A leucine ringed by glutamates was the most distinctive residue at this site on MazG, a nucleoside triphosphate pyrophosphohydrolase from Eubacteriales. It sat on an acidic helix, facing an antibody Fv.

Target sequence: MSPLSRSYKIQKRAAEVGFDWPDVEGAILKIKEELLEFTEEYDNNDADKMEAEFGDLLFALVNMARFLKINPDVALNRTINKFIDRFEYIENNSTKDLKHMTLTEMDELWEKSKFQ

Starting Fv: VH: QVQLVQSGAEVKKPGASVKVSCKASGYRSTPGLIHWVRQAPGQGLEWMGTILFILGDTNYAQKFQGRVSMTRDTSTSTVYMELSSLRYEDTAVYYCARFRLVKSGFYSPLSYGYLDYWGQGTLVTVSS VL: QSVLTQPASVSGSPGQSITISCTGTSSYDIGDDYISWYQQHPGKAPKLMIYEDSKRASGVSSRFSGSKSGNTASLTISGLQAEDEADYYCFSGAFGRDAVFGGGTKLTVL

Predicted starting complex, target first:
Amino acid sequence: MSPLSRSYKIQKRAAEVGFDWPDVEGAILKIKEELLEFTEEYDNNDADKMEAEFGDLLFALVNMARFLKINPDVALNRTINKFIDRFEYIENNSTKDLKHMTLTEMDELWEKSKFQ
Amino acid sequence: QVQLVQSGAEVKKPGASVKVSCKASGYRSTPGLIHWVRQAPGQGLEWMGTILFILGDTNYAQKFQGRVSMTRDTSTSTVYMELSSLRYEDTAVYYCARFRLVKSGFYSPLSYGYLDYWGQGTLVTVSS
Amino acid sequence: QSVLTQPASVSGSPGQSITISCTGTSSYDIGDDYISWYQQHPGKAPKLMIYEDSKRASGVSSRFSGSKSGNTASLTISGLQAEDEADYYCFSGAFGRDAVFGGGTKLTVL
Repeated sequence: MSPLSRSYKIQKRAAEVGFDWPDVEGAILKIKEELLEFTEEYDNNDADKMEAEFGDLLFALVNMARFLKINPDVALNRTINKFIDRFEYIENNSTKDLKHMTLTEMDELWEKSKFQ
Repeated sequence: QVQLVQSGAEVKKPGASVKVSCKASGYRSTPGLIHWVRQAPGQGLEWMGTILFILGDTNYAQKFQGRVSMTRDTSTSTVYMELSSLRYEDTAVYYCARFRLVKSGFYSPLSYGYLDYWGQGTLVTVSS
Repeated sequence: QSVLTQPASVSGSPGQSITISCTGTSSYDIGDDYISWYQQHPGKAPKLMIYEDSKRASGVSSRFSGSKSGNTASLTISGLQAEDEADYYCFSGAFGRDAVFGGGTKLTVL
């Protein structure tokens, strides 16, 4: 079971005994709070705490997804597949070795890939 | 080490607007959650509002609602506070300060914090 | 008027200990808050002294201590020195809620 699905299920179990926000607004506010906490640890250059706060942020995103009835694994896979398809377009439509392309040149091909 | 550097002093007429900047600098520094605080001559500290730099979200004290606007520029790590319809009583030193969170439980309703770094202050004088 | 009440002034002689209080109201109870304290010398920006009720900020003398009991937070300065003469503010702020400063206390050293 993926970490995203595992978080979803444990949060649902906790919610059954009242350990939850009353609505999605609490979850949304918590995401903003976890972003702030991550930037605090980024400023401190503390790798272990950055990893912990990043985990907390992912957990908070799953919490919002649960309130909105979004499957977080399905949602993330959709984005992964989109990225793969558009990056393959860049690979197949570049006129030079990708290592010799600027980010701007690759971004232009990325934008073109949207019309395939 | 984080530093918050504010723009210079301003003299404005009643009815004008003023825009004060606050730039975070230093190695790997970000503004984070910035509080704006003012202090009229001989008076205490008065909280005006906040801006969460990474998202641009704001929260304003009721007293300033409708007259204050806080914005940010992500390319320069700078936040701004603009106060419009200036009055003589808006003469004050304006400070920006960075908020840090105290850790709390995941479902805690409030997450308290404190202001660890302060800008040097910007004097705004409103006179005719 | 702030919902956090501080005495307007306190005074002491060099070497003495003094305490500055910060009290909430019945409708603004600070018992579960984390209170921080700021020192401000004339013409200068405030400086963090105490956070989380009792933790000293980096570089702050051990002569400064903080505590909270019930609806009252306290800043205690022991071994009072001339350089301690300043204004002192308590603060309560939470993510997503309006913050508030106490009214401030002017400390005079004889």

Every structure here came from a model, and every effect on binding was predicted from those structures rather than measured. Numbering is sequential along each chain, not by an antibody scheme.

At the start, heavy Leu33, Leu52 and Leu101 and light Phe95 surrounded that leucine, target Leu36. Each trial made swaps in the best design so far, called the parent.

## Trial 1

Heavy D57E/F106W was predicted to stabilize binding. In CDR-H3, heavy Phe106 had rested against target Lys30, Phe59 and Ala60, and the larger tryptophan kept these while reaching Glu34 and Asp56. In CDR-H2, heavy Glu57 preserved the aspartate's salt bridge to target Lys32. The broader ring seemed the likelier contributor, though neither swap was tested alone. This variant became the parent.

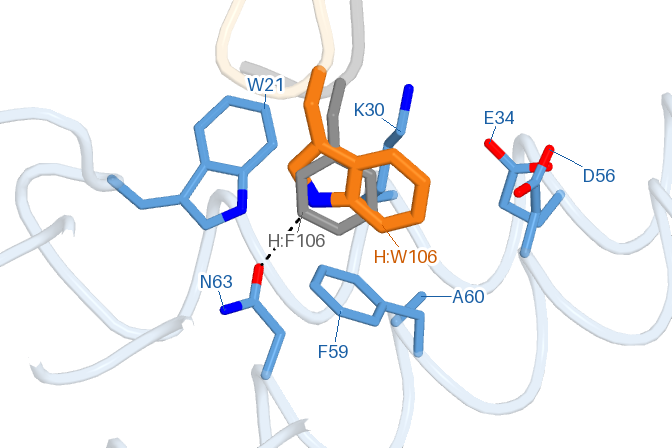
Heavy F106W, with the old side chain gray, the new one orange, and target residues including Lys30, Glu34, Asp56 and Phe59 blue. Each close-up shows one of several predicted models, with close polar atoms joined by dashes; only those that persist from model to model count as bonds in the text.

## Trial 2

The heavy L101I/Y107K mutant was expected to bind less avidly than the parent. Heavy Ile101 still lay against target Glu33, Leu36 and Glu37. Heavy Tyr107, however, had covered the target loop of Phe19, Asp20 and Trp21 and hydrogen-bonded to Asn63, whereas lysine found no lasting partner. Positive charge was apparently a poor substitute for that ring, even on an acidic target.

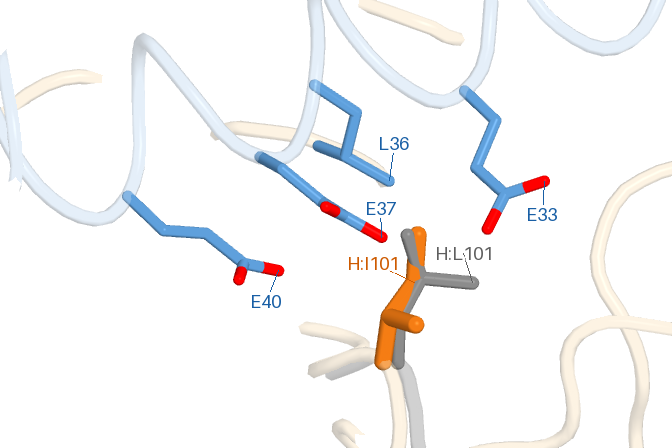
Heavy L101I beside target Glu33, Leu36, Glu37 and Glu40.

## Trial 3

With heavy T30L/R100G installed, the Fv was modelled as a roughly equivalent binder. In CDR-H1, heavy Leu30 traded threonine's hydrogen bonds to target Asp43 for packing against Thr39 and Tyr42. Glycine at heavy 100 removed the salt bridge to target Glu40. A gain may have offset a loss, or both may have been small. The parent stayed.

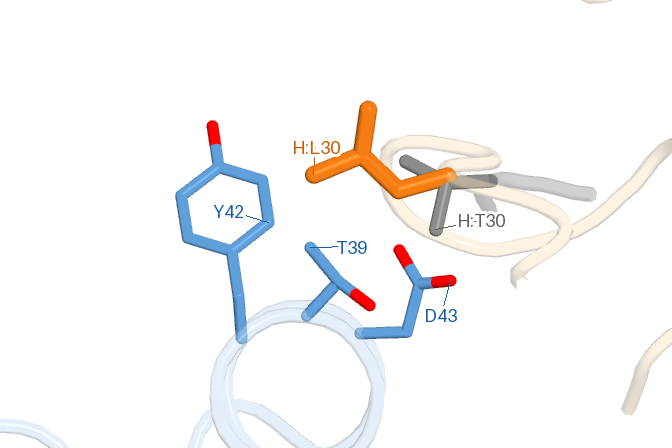
Heavy T30L near target Thr39, Tyr42 and Asp43.

## Trial 4

For heavy R28Y/L101I/W106E, computed affinity fell. Glutamate at heavy 106 replaced a broad ring with a negative charge beside target Glu34 and Asp56, probably adding repulsion to lost packing. Heavy Tyr28 also gave up arginine's hydrogen bonds to target Tyr42 and Asn45, and heavy Ile101 slipped off target Leu36, so the cost may have been shared.

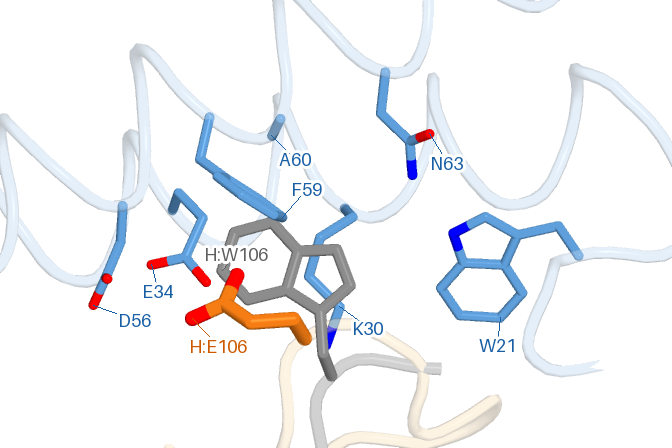
Heavy W106E among target Lys30, Glu34, Asp56 and Phe59.

## Trial 5

With heavy F99W/L101R, predicted binding improved. Heavy Arg101 left target Leu36 and formed salt bridges to Glu33, Glu34 and Glu37, a cluster well suited to its long, positive side chain despite nearby target Lys30. Heavy Phe99 had only grazed target Glu40, but tryptophan reached Leu36, perhaps covering what the departing leucine had vacated. Although heavy Lys103 lost its salt bridge to target Glu53, both swaps were carried forward.

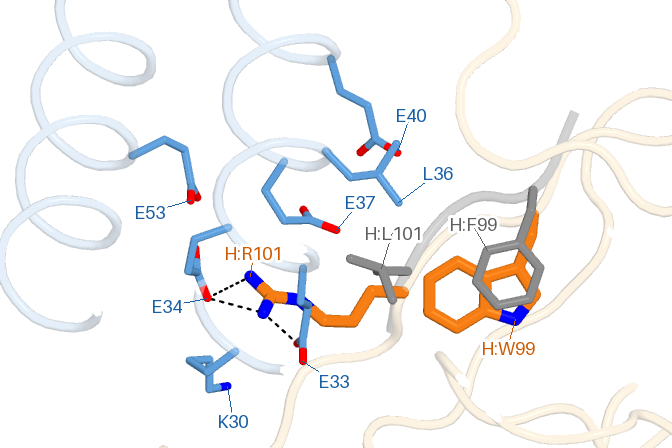
Heavy F99W/L101R with target Glu33, Glu34, Leu36 and Glu37.

## Trial 6

The predicted effect of heavy L55E/R100T was much weaker binding. In the parent, heavy Leu55 lay against target Lys32 and Leu35, and heavy Arg100 paired with target Glu40. The variant could not be placed reliably, so its contacts were unknown. Since losing that arginine had been tolerated in trial 3, suspicion fell more on putting an acid at a greasy contact.

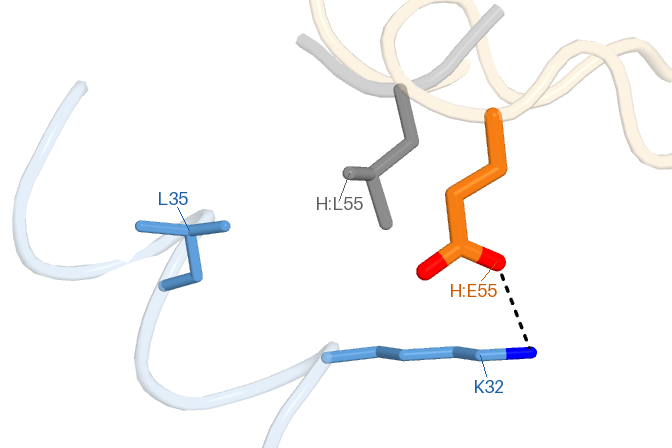
Heavy L55E beside target Lys32 and Leu35.

## Trial 7

Heavy Y27F/T30F/L33N was computed to be strongly destabilizing for binding. No trustworthy arrangement of the complex emerged. In the parent, heavy Thr30 hydrogen-bonded to target Asp43, while heavy Tyr27 and Leu33 only brushed target Asp43 and Leu36, respectively. Those contacts hardly explained so large a loss, though a polar asparagine might have disturbed the nonpolar surroundings of target Leu36.

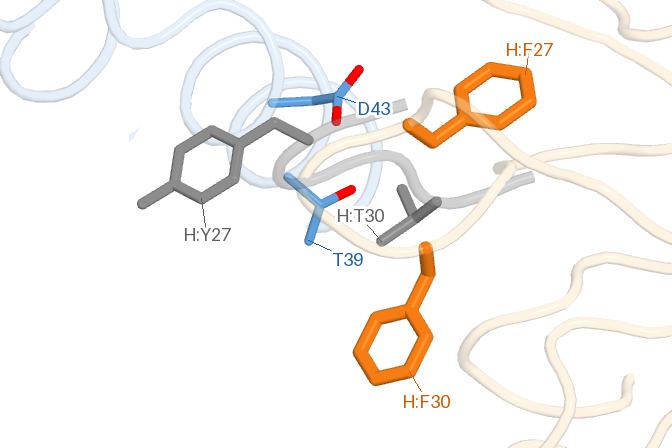
Heavy Y27F/T30F with target Thr39 and Asp43.

## Trial 8

The mutant combining heavy Y27N/T30F with light A57P was expected to bind more avidly. Heavy Phe30 gave up threonine's side-chain hydrogen bond but kept the backbone one to target Asp43, and spread across Thr39 and Tyr42. Heavy Leu33 also settled back onto target Leu36. Heavy Asn27 remained peripheral, and light Pro57 in CDR-L2 stayed clear of the target.

The new ring offered the most visible explanation, without being isolated. Its presence here also suggested that trial 7 had suffered from the accompanying swaps. All three changes entered the parent.

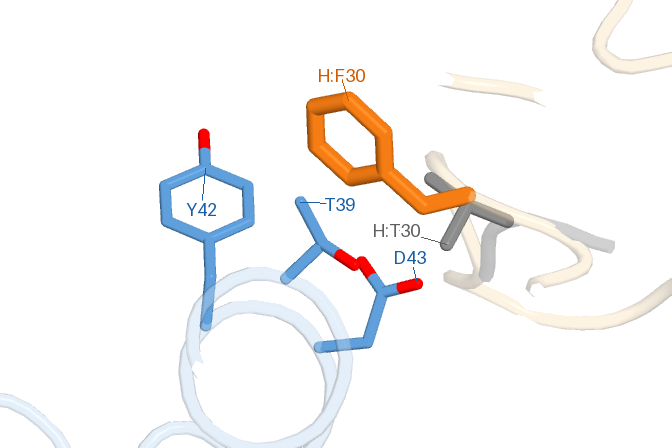
Heavy T30F against target Thr39, Tyr42 and Asp43.

## Trial 9

For heavy E57D/W99F/W106F, modelled affinity fell sharply. These swaps restored starting residues. Heavy Phe106 held only target Phe59 out of the tryptophan's wide footprint, and heavy Phe99 no longer reached target Leu36. Heavy Asp57 kept the salt bridge to target Lys32 but lost its packing there. Together, the larger side chains seemed to fill space that the smaller ones could not.

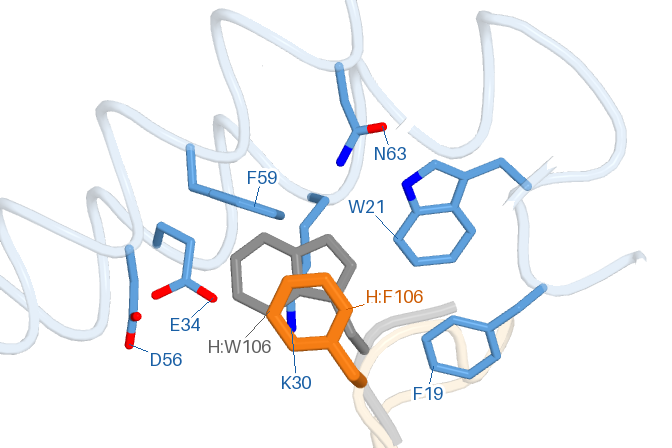
Heavy W106F among target Trp21, Lys30, Glu34, Asp56 and Phe59.

## Trial 10

With heavy L33V/S108T installed, the Fv was predicted to be a far inferior binder. Heavy Val33 still met target Leu36, and heavy Thr108, like serine, only skimmed target Trp21, so direct contacts explained little. Elsewhere, heavy Trp106 lost its packing and heavy Tyr107 its backbone hydrogen bond with target Trp21, while heavy Arg101 lost target Glu34. The beta-branched replacements may have shifted the loops.

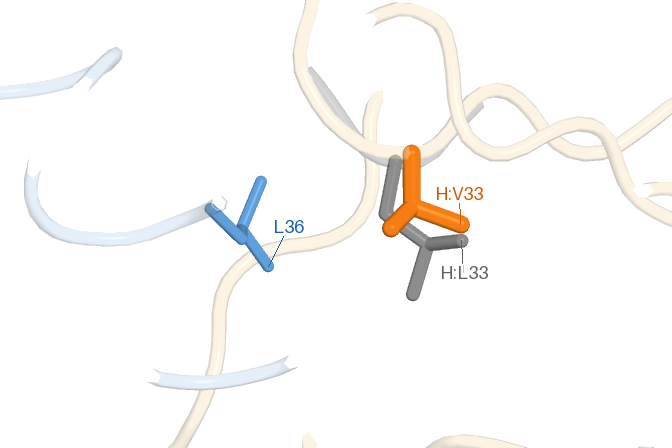
Heavy L33V next to target Leu36.

## Trial 11

As for heavy F30K/Y107W/S108V, predicted binding suffered badly. Heavy Lys30 stayed on target Asp43 but abandoned Thr39 and Tyr42. Heavy Trp107 still covered the target loop, yet lost tyrosine's hydrogen bonds to target Trp21 and Asn63, hinting that ring size alone was insufficient there. Heavy Val108 remained marginal, although an effect on loop shape was possible.

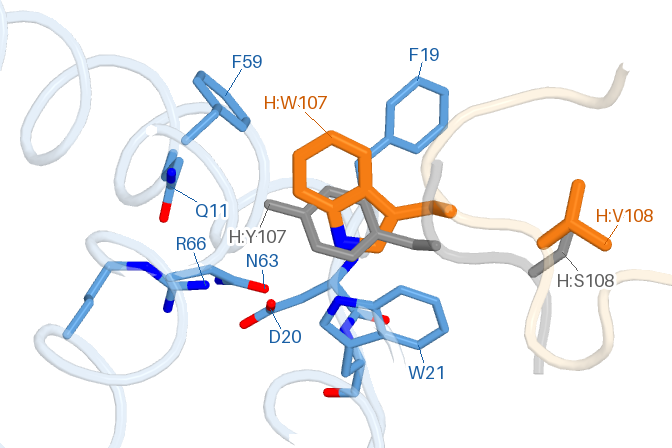
Heavy Y107W/S108V near target Phe19, Asp20, Trp21 and Asn63.

## Trial 12

The expected effect of heavy S29N/L52G was far weaker binding. Heavy Ser29 had made a backbone hydrogen bond to target Asp43, and heavy Leu52 had pressed against target Leu36. Modelling gave no dependable placement for the variant. Glycine plausibly left a hole beside the target leucine and loosened CDR-H2, but the asparagine could also have contributed.

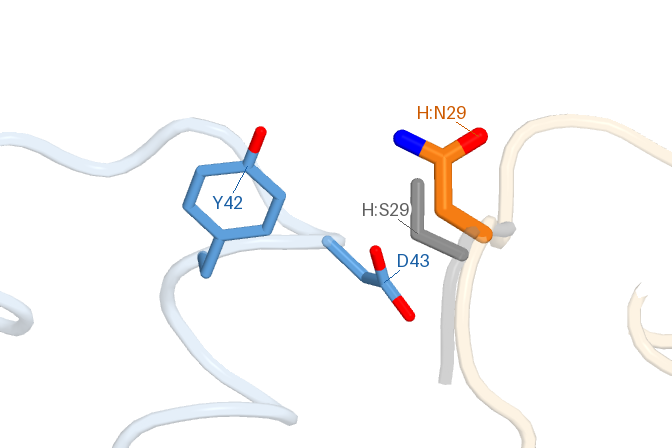
Heavy S29N, laid onto the parent's pose, beside target Tyr42 and Asp43.

## Trial 13

The computed verdict on heavy F30T/R101I was strongly destabilizing. Heavy Ile101 packed along target Glu33, Leu36 and Glu37 but could not replace arginine's salt bridges, and heavy Trp99 lost target Leu36. Heavy Thr30 regained its side-chain hydrogen bond to target Asp43 while releasing Thr39 and Tyr42. The result fitted a preference for positive charge at heavy 101, without separating the two swaps.

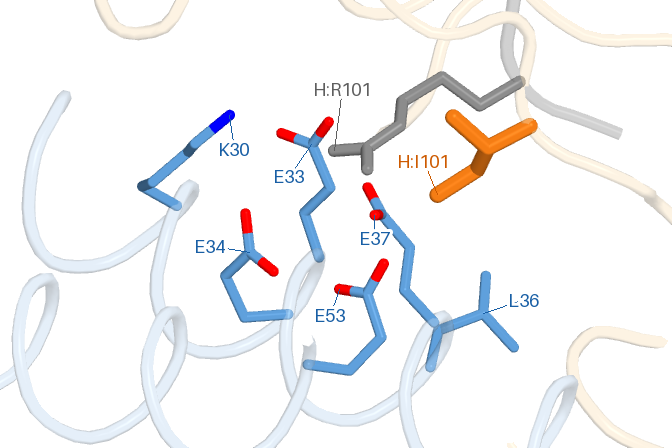
Heavy R101I with target Glu33, Glu34, Leu36 and Glu37.

## Trial 14

The mutant with heavy F30Q and light G96L was expected to bind about as well as the parent. Heavy Gln30 kept target Asp43 but lost Thr39 and Tyr42, while light Leu96 only grazed target Leu29 and Lys32. Heavy Arg28 picked up target Tyr42 and Asn45, possibly compensating. A ring at heavy 30 thus looked dispensable in this setting, but the parent was retained.

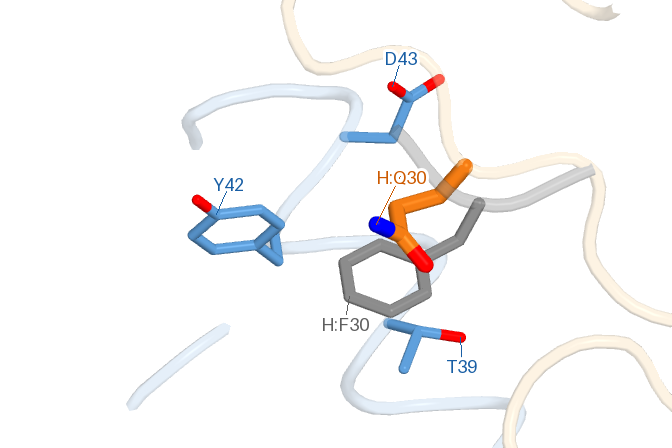
Heavy F30Q near target Thr39, Tyr42 and Asp43.

## Trial 15

With heavy L52G/W106L installed, the Fv was modelled as a much poorer binder. Its position on the target was too uncertain to read contacts from. The swaps removed heavy Leu52 from target Leu36 and shrank the side chain that had spanned target Trp21, Glu34 and Phe59. Both trials containing heavy L52G fared badly, though neither tested it alone.

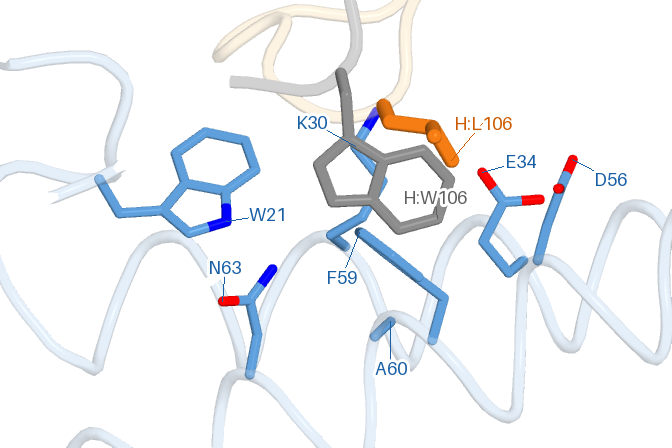
Heavy W106L among target Trp21, Glu34, Asp56 and Phe59.

## Trial 16

For heavy R28S with light F95Y, predicted affinity fell. Heavy Ser28 reduced a salt bridge with target Asp43 to a hydrogen bond. In CDR-L3, light Tyr95 kept target Leu29, Lys32 and Glu33 but lost Leu36, as did heavy Leu33. The added hydroxyl may have nudged the ring away, and the lost charge may have mattered too.

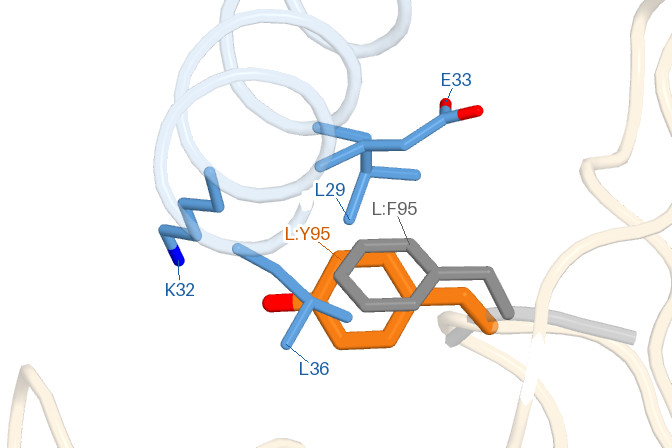
Light F95Y beside target Leu29, Lys32, Glu33 and Leu36.

## Trial 17

With heavy S29Y and light F95D, computed binding suffered severely. The variant had no convincing docked arrangement. Light Phe95 had covered target Leu29, Lys32, Glu33 and Leu36, so aspartate presumably sacrificed nonpolar packing and brought like charges together. A bulky tyrosine at heavy 29 might also have upset the backbone hydrogen bond to target Asp43.

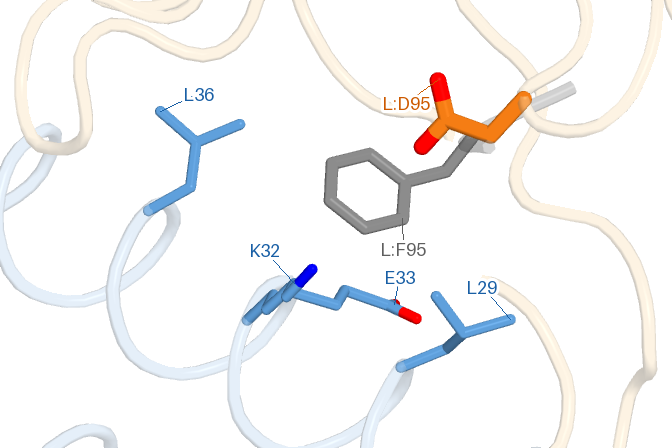
Light F95D with target Leu29, Lys32, Glu33 and Leu36.

## The final design

The best design was the one from trial 8, carrying heavy Y27N/T30F/D57E/F99W/L101R/F106W and light A57P. It was predicted to bind far better than the start, with a confidently modelled interface.

Final Fv: VH: QVQLVQSGAEVKKPGASVKVSCKASGNRSFPGLIHWVRQAPGQGLEWMGTILFILGETNYAQKFQGRVSMTRDTSTSTVYMELSSLRYEDTAVYYCARWRRVKSGWYSPLSYGYLDYWGQGTLVTVSS VL: QSVLTQPASVSGSPGQSITISCTGTSSYDIGDDYISWYQQHPGKAPKLMIYEDSKRPSGVSSRFSGSKSGNTASLTISGLQAEDEADYYCFSGAFGRDAVFGGGTKLTVL

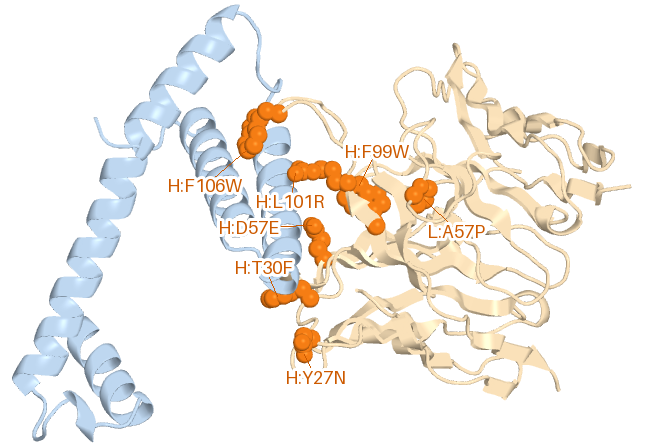
The final complex, with the target pale blue, the binder pale orange, and side chains that differ from the start as orange spheres.

Because swaps always came in groups, preferences at single positions remained inferences. The predictions favored a nonpolar collar around target Leu36, built from heavy Leu33, Leu52 and Trp99 and light Phe95, with heavy Ile54 and Leu55 covering neighboring target Leu35. In CDR-H3, they favored tryptophan at heavy 106 between target Trp21 and Phe59, and tyrosine at heavy 107 to cover the target loop and hydrogen-bond to Asn63.

Around that packing, they favored matched charges: heavy Arg101 at target Glu33, Glu34 and Glu37, heavy Arg28 at target Asp43, and an acid at heavy 57 facing target Lys32. Heavy 30 and 100 appeared more forgiving. The changes to avoid were shrinking the collar or making it polar, trimming heavy Trp106, replacing heavy Tyr107, and pointing acids at the target's own carboxylates.